# Nanobody design against holo-[acyl-carrier-protein] synthase

The target was holo-[acyl-carrier-protein] synthase from a Verrucomicrobiales bacterium, and the binder was a 116-residue nanobody. All structures and binding outcomes described here were computed predictions, not measurements.

Target sequence: MIVGTGLDIIDVERVRAIHQRWGDRFLSRFLGDAEKAYFCAAADPAPGIAARFAAKEAVSKALGTGIGGRVGWHDIEIANEPSGRPNVTLQAGALEVLQELGGRQVLISLSHSQGQAAAMAVIEG

Starting nanobody: QVQLVESGGGLVQPGGRLRLSCAASGFTSDIFAVQWYRQSPGTERELVAAIDLDGPYRDYGDSVKGRFTISRDNAKTTVYLEMNSLKPEDTATYYCSATDLVREYWGRGTQVTVSS

The predicted pose of the binder on its target:
């Protein structure tokens, strides 16, 4: 049973510009250390960073809260399986909200193209 | 709504000093940095100084290092630019900007003129 859905789209070039200016200070606002390390060796990390931003927004929308008081950026961790498939781990306020909804897991899909990154989230109960 | 209002500009002699203020309102928790930019007619806008709101980070453009100091008050509602040893080449409109995760916000600017 689907108990929530979310979608977000973001401009990759805007993310690239902020990342070029602020580097780690930008990334640390919404990514944990493991998530930042994933991009360490990338030649052009901006599309992937933008996709992660969009994914956390999409998850927060699927939870019905958005990012803010109950659900923070760091409550949502995105990692890749060896196959390249993204997965989501929730903690703290995000996990509490998931449980209140009767949700069992969060599934995401990420994509980017010429200048935009998108993510969708589905919560299964 | 995020609003930024610059003040403290004016006419000053070479070697003089000025203190610019950027009064901020409507900041959300996502805003993490404030910057000063300047622009002279016919040139591109250039970074003068930058400060993070929650930590010790400060950065300065090469042409102003050692002469300008960026700071903020404890309430993080005002960011300052202390300008010392001013030169005619510092003449410009000075803009305050604030940055959240995806957007930049801009003030209307304040004029600084360094002339005899």
């Amino acid at each position: 049973m689907i108990v929530g859905t979310g979608l977000d789209i973001i401009d990759v070039e805007r993310v690239r510009a902020i990342h070029q200016r602020w580097g780690d200070r930008f990334l640390s606002r919404f990514l944990g250390d493991a998530e930042k390390a994933y991009f360490c060796a990338a030649a052009d990390p901006a599309p992937g960073i933008a996709a992660r931003f969009a994914a956390k927004e999409a998850v927060s929308k699927a939870l019905g809260t958005g990012i803010g008081g109950r659900v923070g950026w760091h409550d949502i961790e995105i990692a890749n399986e060896p196959s390249g498939r993204p997965n989501v781990t929730l903690q703290a306020g995000a996990l509490e909200v998931l449980q209140e909804l009767g949700g069992r897991q969060v599934l995401i899909s990420l994509s980017h193209s010429q200048g935009q990154a998108a993510a969708m989230a589905v919560i299964e109960g | 709504q995020v609003q930024l209002v610059e003040s403290g500009g004016g006419l000053v002699q070479p070697g003089g000093r000025l203190r610019l203020s950027c009064a901020a309102s409507g900041f959300t928790s996502d805003i993490f940095a404030v910057q000063w930019y300047r622009q002279s007619p016919g040139t591109e806008r250039e970074l003068v100084a930058a400060i993070d709101l929650d930590g010790p980070y400060r950065d300065y453009g090469d042409s102003v290092k050692g002469r300008f100091t960026i700071s903020r008050d404890n309430a993080k509602t005002t960011v300052y630019l202390e300008m010392n040893s001013l030169k005619p080449e510092d003449t410009a409109t000075y803009y305050c900007s604030a940055t959240d995760l995806v957007r930049e916000y801009w003030g209307r600017g304040t004029q600084v003129t360094v002339s005899s």

Residues were numbered sequentially along each chain, not by an antibody scheme. The site was mostly helical, with the target's nonpolar I18, W22, F26 and F53 lying among R14, R21, R25 and R29. It also took in helical E57 and K61 and a strand carrying D8, I9 and I10.

In the starting model, binder F32 of CDR1 rested against target W22, F26 and R29. CDR2 placed Y57 against target W22 and R25, while its D52 and D54 formed salt bridges with target R25 and R29, respectively. CDR3 reached target I18 and a group of aromatic residues. Each design was built on and compared with the reference, meaning the best design so far, initially this starting nanobody.

## 1. A33P+Y57H

A33P+Y57H ranked worse than the reference. Binder A33 in CDR1 had touched target W22, and Y57 had covered both W22 and R25. The mutant could not be placed reliably, so its contacts were unknown. Proline may have distorted the loop, or the smaller histidine may have covered the helix less well.

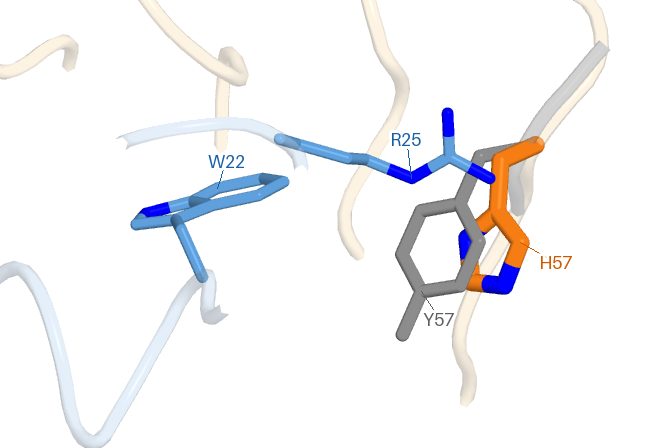
Y57H laid onto the earlier design's pose, with the old side chain in gray, the new one in orange and target W22 and R25 in blue. The close-ups each come from a single predicted structure, whose polar contacts are dashed; a bond that most other predictions lack is treated as absent in the text.

## 2. F32Q+L101A

F32Q+L101A produced a large predicted loss. Binder F32 and L101 had together covered target W22, F26, R29, F30, F53 and W73, and no dependable pose emerged without them. A polar amide and a methyl group were probably poor substitutes on so aromatic a surface.

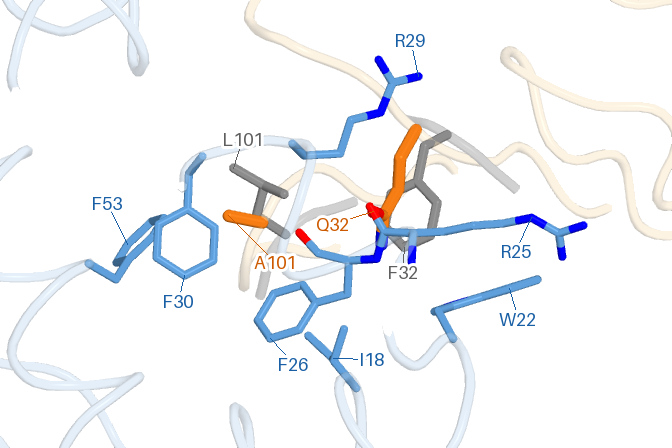
F32Q+L101A beside target I18, W22, F26, R29, F30 and F53.

## 3. F32L+L101V

F32L+L101V was expected to reduce affinity. The same two binder positions stayed hydrophobic but became smaller, and the binding pose was again uncertain. The loss was milder than in design 2, which suggested that nonpolar bulk had some value at one or both.

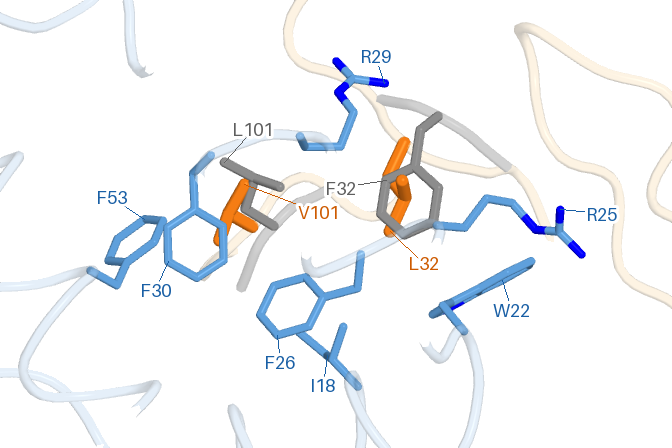
F32L+L101V beside target I18, W22, F26, R29, F30 and F53.

## 4. L101V+V102R

L101V+V102R ranked better and became the reference. In CDR3, V101 kept target F26 and F53, gave up R29, F30 and W73, and gained contact with I10 and a backbone hydrogen bond to R14. Binder V102 had only leaned on target F53, whereas R102 formed salt bridges with D8 and E57 and a hydrogen bond to the I9 backbone.

Arginine's reach and charge plausibly suited this acidic patch despite the nearby target K61, although neither mutation was tested alone. Elsewhere, binder F32 gained target I18, while binder D52 stopped packing against target R25.

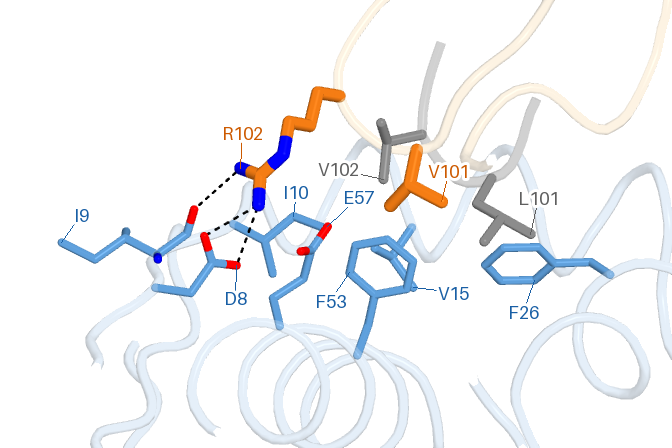
L101V+V102R with target D8, I9, I10, F26, F53 and E57.

## 5. D59E+R102V

A predicted loss followed D59E+R102V. Binder E59 in CDR2 formed a salt bridge with target R21, which D59 had only grazed. However, V102 lost the links to target D8, I9 and E57 and merely brushed R14. The new ion pair apparently could not make up for that network.

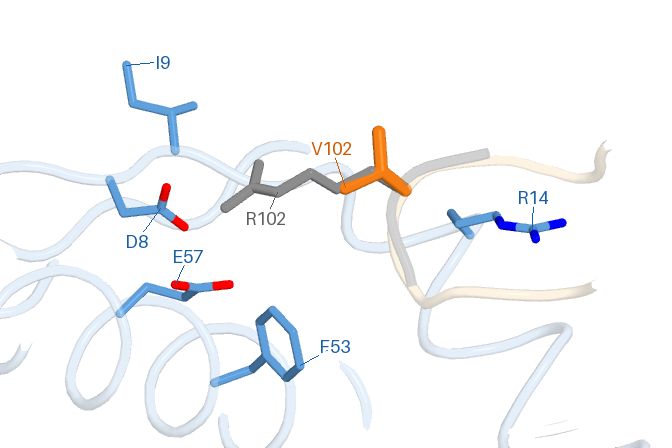
R102V with target D8, I9, R14, F53 and E57.

## 6. Y57F+V101L

Y57F+V101L ranked below the reference. Binder F57 still lay against target W22 and R25. L101 regained target F30 and W73 but lost I10 and its backbone bond to R14. Valine may have fitted better beside binder R102, or the tyrosine hydroxyl may have mattered in a way the contacts did not show.

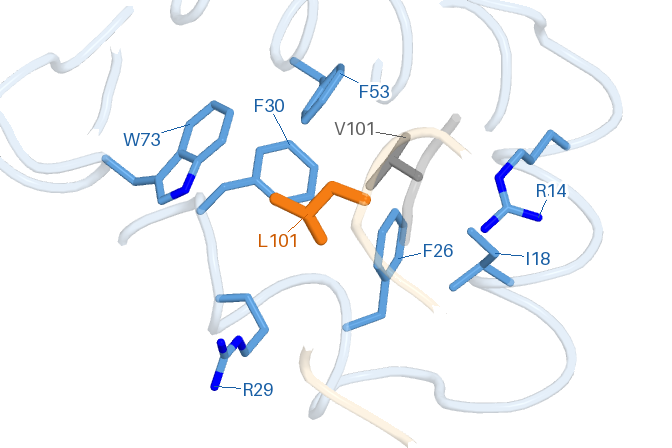
V101L among target R14, F26, F30, F53 and W73.

## 7. I31F+A50L

I31F+A50L was expected to lower affinity. Binder position 31 in CDR1 kept its backbone hydrogen bond to target R29, and position 50 in CDR2 stayed on W22. The larger side chains found no new partners, while binder L47 and T99 lost their packing against target R21 and I18, respectively. The extra bulk may have shifted the fit.

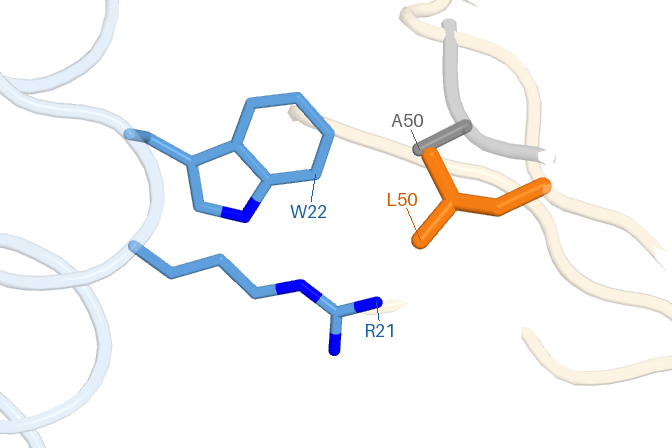
A50L next to target R21 and W22.

## 8. D100Y+R103D

With D100Y+R103D, the nanobody ranked worse. Both CDR3 positions retained their backbone hydrogen bonds to target R14, but binder V101 lost target I10 and framework residue L47 lost target R21. The cost may therefore have been indirect, through the shape or placement of the loop.

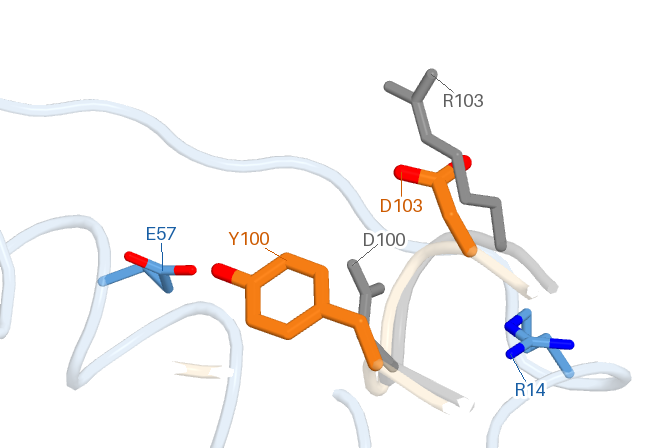
D100Y+R103D near target R14 and E57.

## 9. D59W+R102D

D59W+R102D gave a predicted loss. Binder W59 made no lasting contact with the target. D102 gave up the arginine's salt bridges and put a negative charge near target E57, so repulsion was a plausible contributor. Design 4 remained the reference.

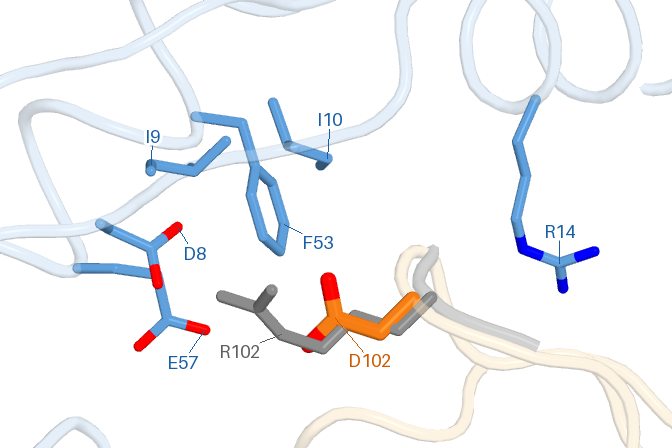
R102D with target D8, I9, I10 and E57.

## 10. D52L+D100T

D52L+D100T ranked far better and was carried forward as the reference. Binder D52 had by now only skimmed target W22 and R25, whereas L52 settled against both. T100 preserved the backbone bond to target R14. Binder F32 also gained target R25, and R102 gained target I10.

Leucine could plausibly cover the tryptophan ring and the arginine's hydrocarbon stem. Both mutations also removed carboxylates, which are costly to shield from water without a charged partner. Their separate shares of the gain were unknown.

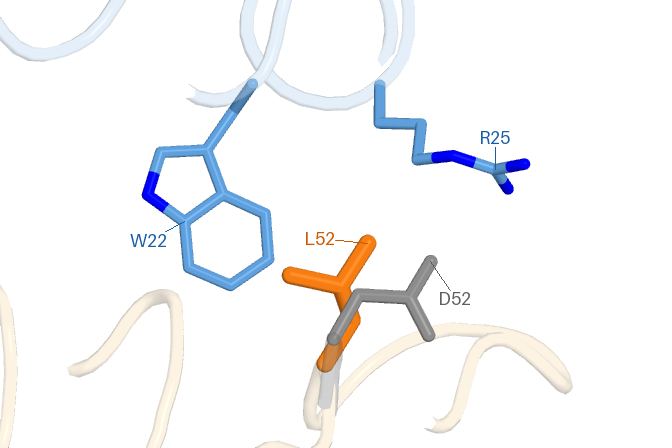
D52L beside target W22 and R25.

## 11. Y57R+T100S

Y57R+T100S ranked worse than the new reference. Binder R57 still met target W22 and R25, but brought a positive charge close to the latter. S100 kept the backbone bond to target R14, while binder F32 lost R25. Repulsion and looser packing may both have contributed.

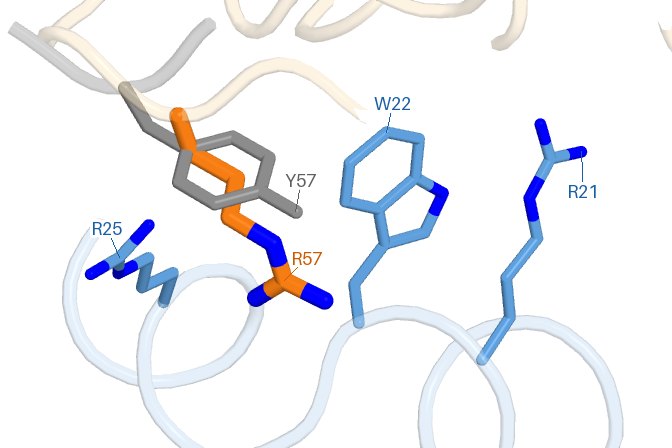
Y57R beside target R21, W22 and R25.

## 12. Y57L+T100V

Y57L+T100V was expected to reduce affinity sharply. Binder L57 held target W22 but no longer covered R25. V100 maintained the backbone bond to target R14, yet its neighbors V101 and R102 both lost target I10. Packing thus thinned in two parts of the site, perhaps accounting for the size of the loss.

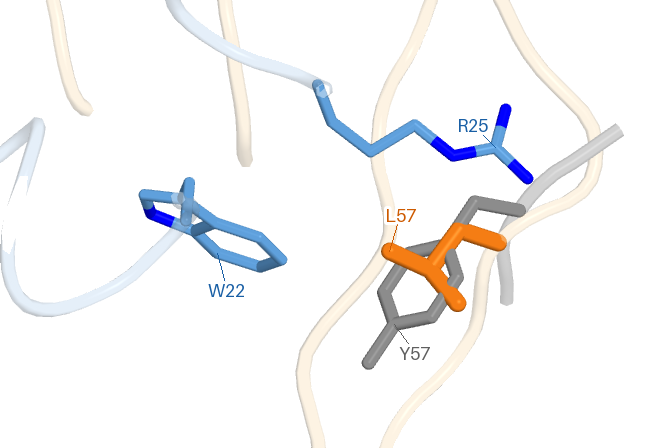
Y57L beside target W22 and R25.

## 13. Y57N+R103T

The result of Y57N+R103T was a predicted loss. Binder N57 retained target R25 but lost W22, while T103 made the same backbone bond to target R14 as before. The small amide seemed unable to span both helix residues as tyrosine had, though a cost from R103T could not be excluded.

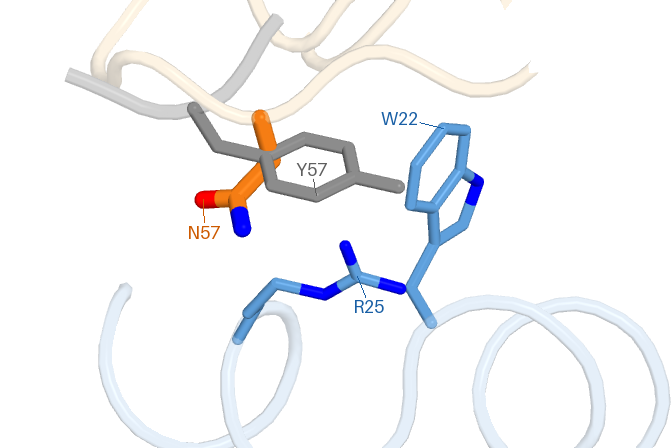
Y57N beside target W22 and R25.

## 14. Y57N+R102G

Y57N+R102G ranked far worse. This time binder N57 touched only target W22. G102 made a backbone bond to target R14 but abandoned D8, I9, I10 and E57. Since design 13 shared Y57N and lost less, the comparison pointed to the importance of a side chain at 102, with glycine's flexibility a possible further cost.

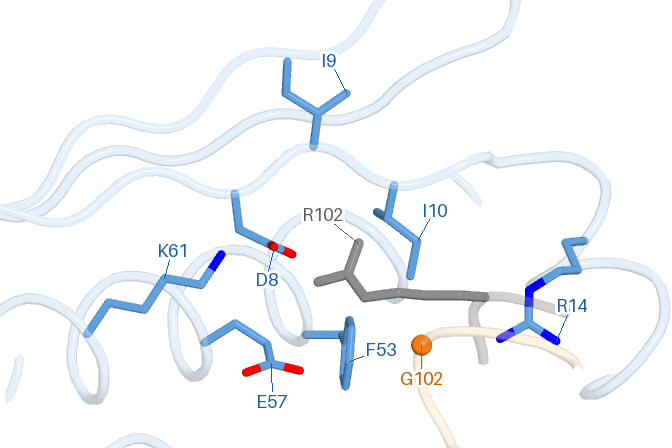
R102G with target D8, I9, I10, R14, E57 and K61.

## 15. L52I+T99I

L52I+T99I ranked about level with the reference and was not adopted. Binder I52 reproduced leucine's contacts with target W22 and R25. In CDR3, I99 only grazed target R14 and I18, where T99 had sat against I18, and binder E104 lost its salt bridge to R14. The contacts did not explain why these losses cost so little.

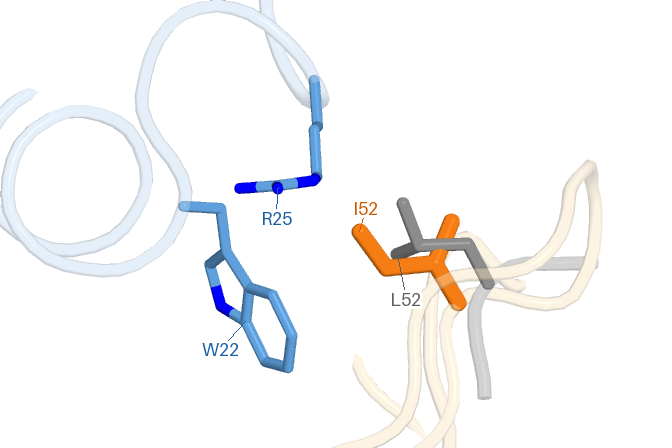
L52I beside target W22 and R25.

## 16. L52N+R102Y

L52N+R102Y left predicted affinity essentially unchanged, and the reference stood. Binder N52 kept target W22 but lost R25. Y102 replaced the arginine's salt bridges with a hydrogen bond to target D8 and packing against D8, I10 and F53. Unless opposing effects canceled, position 102 did not strictly need a positive charge, nor position 52 a hydrophobic side chain.

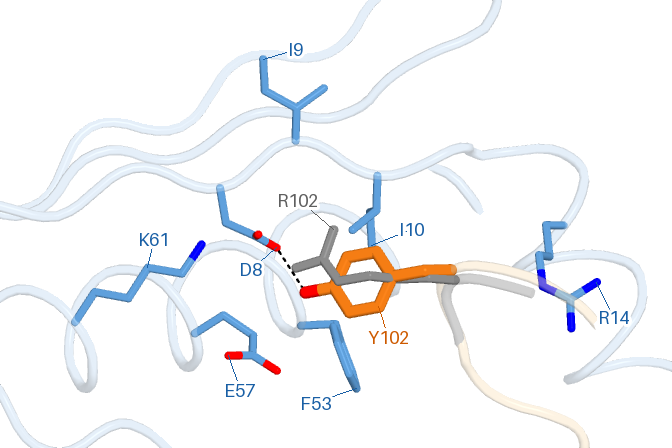
R102Y with target D8, I9, I10, F53 and E57.

## 17. F32D+R103E

F32D+R103E brought a large predicted loss. Binder D32 formed a salt bridge with target R29 but surrendered the ring's contacts with W22, R25 and F26. E103 kept the backbone bond to target R14, and binder R102 lost target I10. Lost aromatic packing was a likely cause, consistent with designs 2 and 3, though the charge reversal at 103 may have added to it.

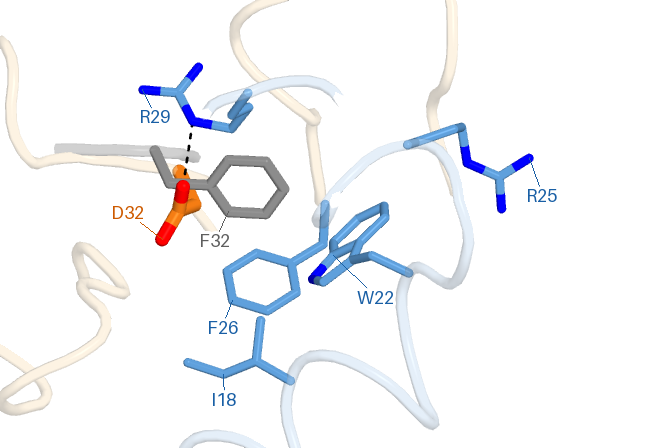
F32D among target I18, W22, R25, F26 and R29.

## 18. D54E+G55D

D54E+G55D was expected to enhance affinity and became the reference. In CDR2, E54 lay against target R29 in place of the earlier salt bridge. Binder G55 had made no stable contact, whereas D55 both packed and ion-paired with target R25. An acid at 55 seemed well placed for this basic helix, although the gain belonged to the pair.

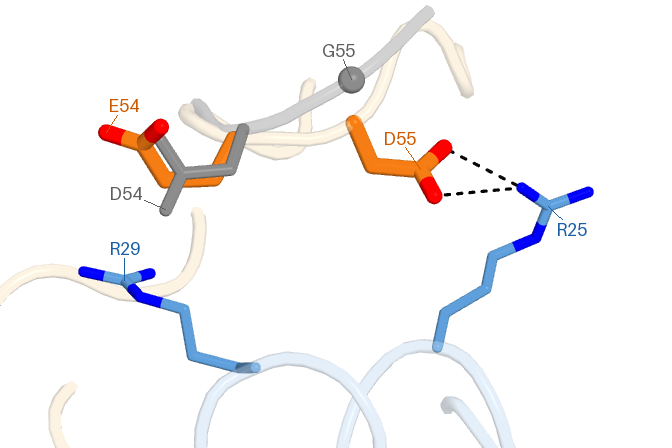
D54E+G55D beside target R25 and R29.

## The best design and what the predictions favored

Design 18 was the best overall. It carried D52L+D54E+G55D+D100T+L101V+V102R, ranked far better than the starting nanobody and had a confidently modelled interface.

Final sequence: QVQLVESGGGLVQPGGRLRLSCAASGFTSDIFAVQWYRQSPGTERELVAAILLEDPYRDYGDSVKGRFTISRDNAKTTVYLEMNSLKPEDTATYYCSATTVRREYWGRGTQVTVSS

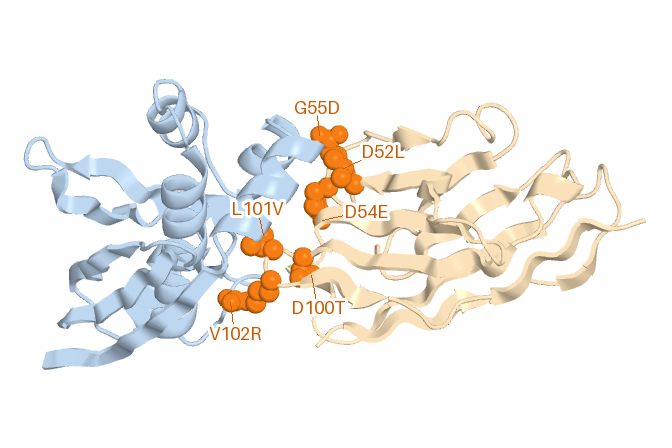
The whole final complex, with the target in pale blue, the binder in pale orange and side chains that differ from the start as orange spheres.

The predictions favored aromatic cover around target W22, supplied by binder F32 and Y57. Every design that replaced either ranked worse, even with leucine at 32 or phenylalanine at 57. Nearby, they favored an uncharged residue at binder 52, where leucine, isoleucine and asparagine appeared in similarly ranked designs, and the acidic pair E54 and D55 facing target R29 and R25.

In CDR3, the preferred arrangement placed V101 against target I10, F26 and F53, followed by a large side chain at 102 able to reach and hydrogen-bond with target D8. Arginine served, and tyrosine appeared to be an alternative. Target R14 was held through the binder's backbone at 100, 101 and 103 and by a salt bridge from E104. The best designs had threonine at 100 and arginine at 103, for reasons the contacts did not reveal.

Because mutations always came in pairs, each single-position preference remained an inference. With that caution, the predictions argued against small or polar replacements for binder F32, a positive charge at 57, a short or acidic residue at 102, and added bulk at 31 and 50 together.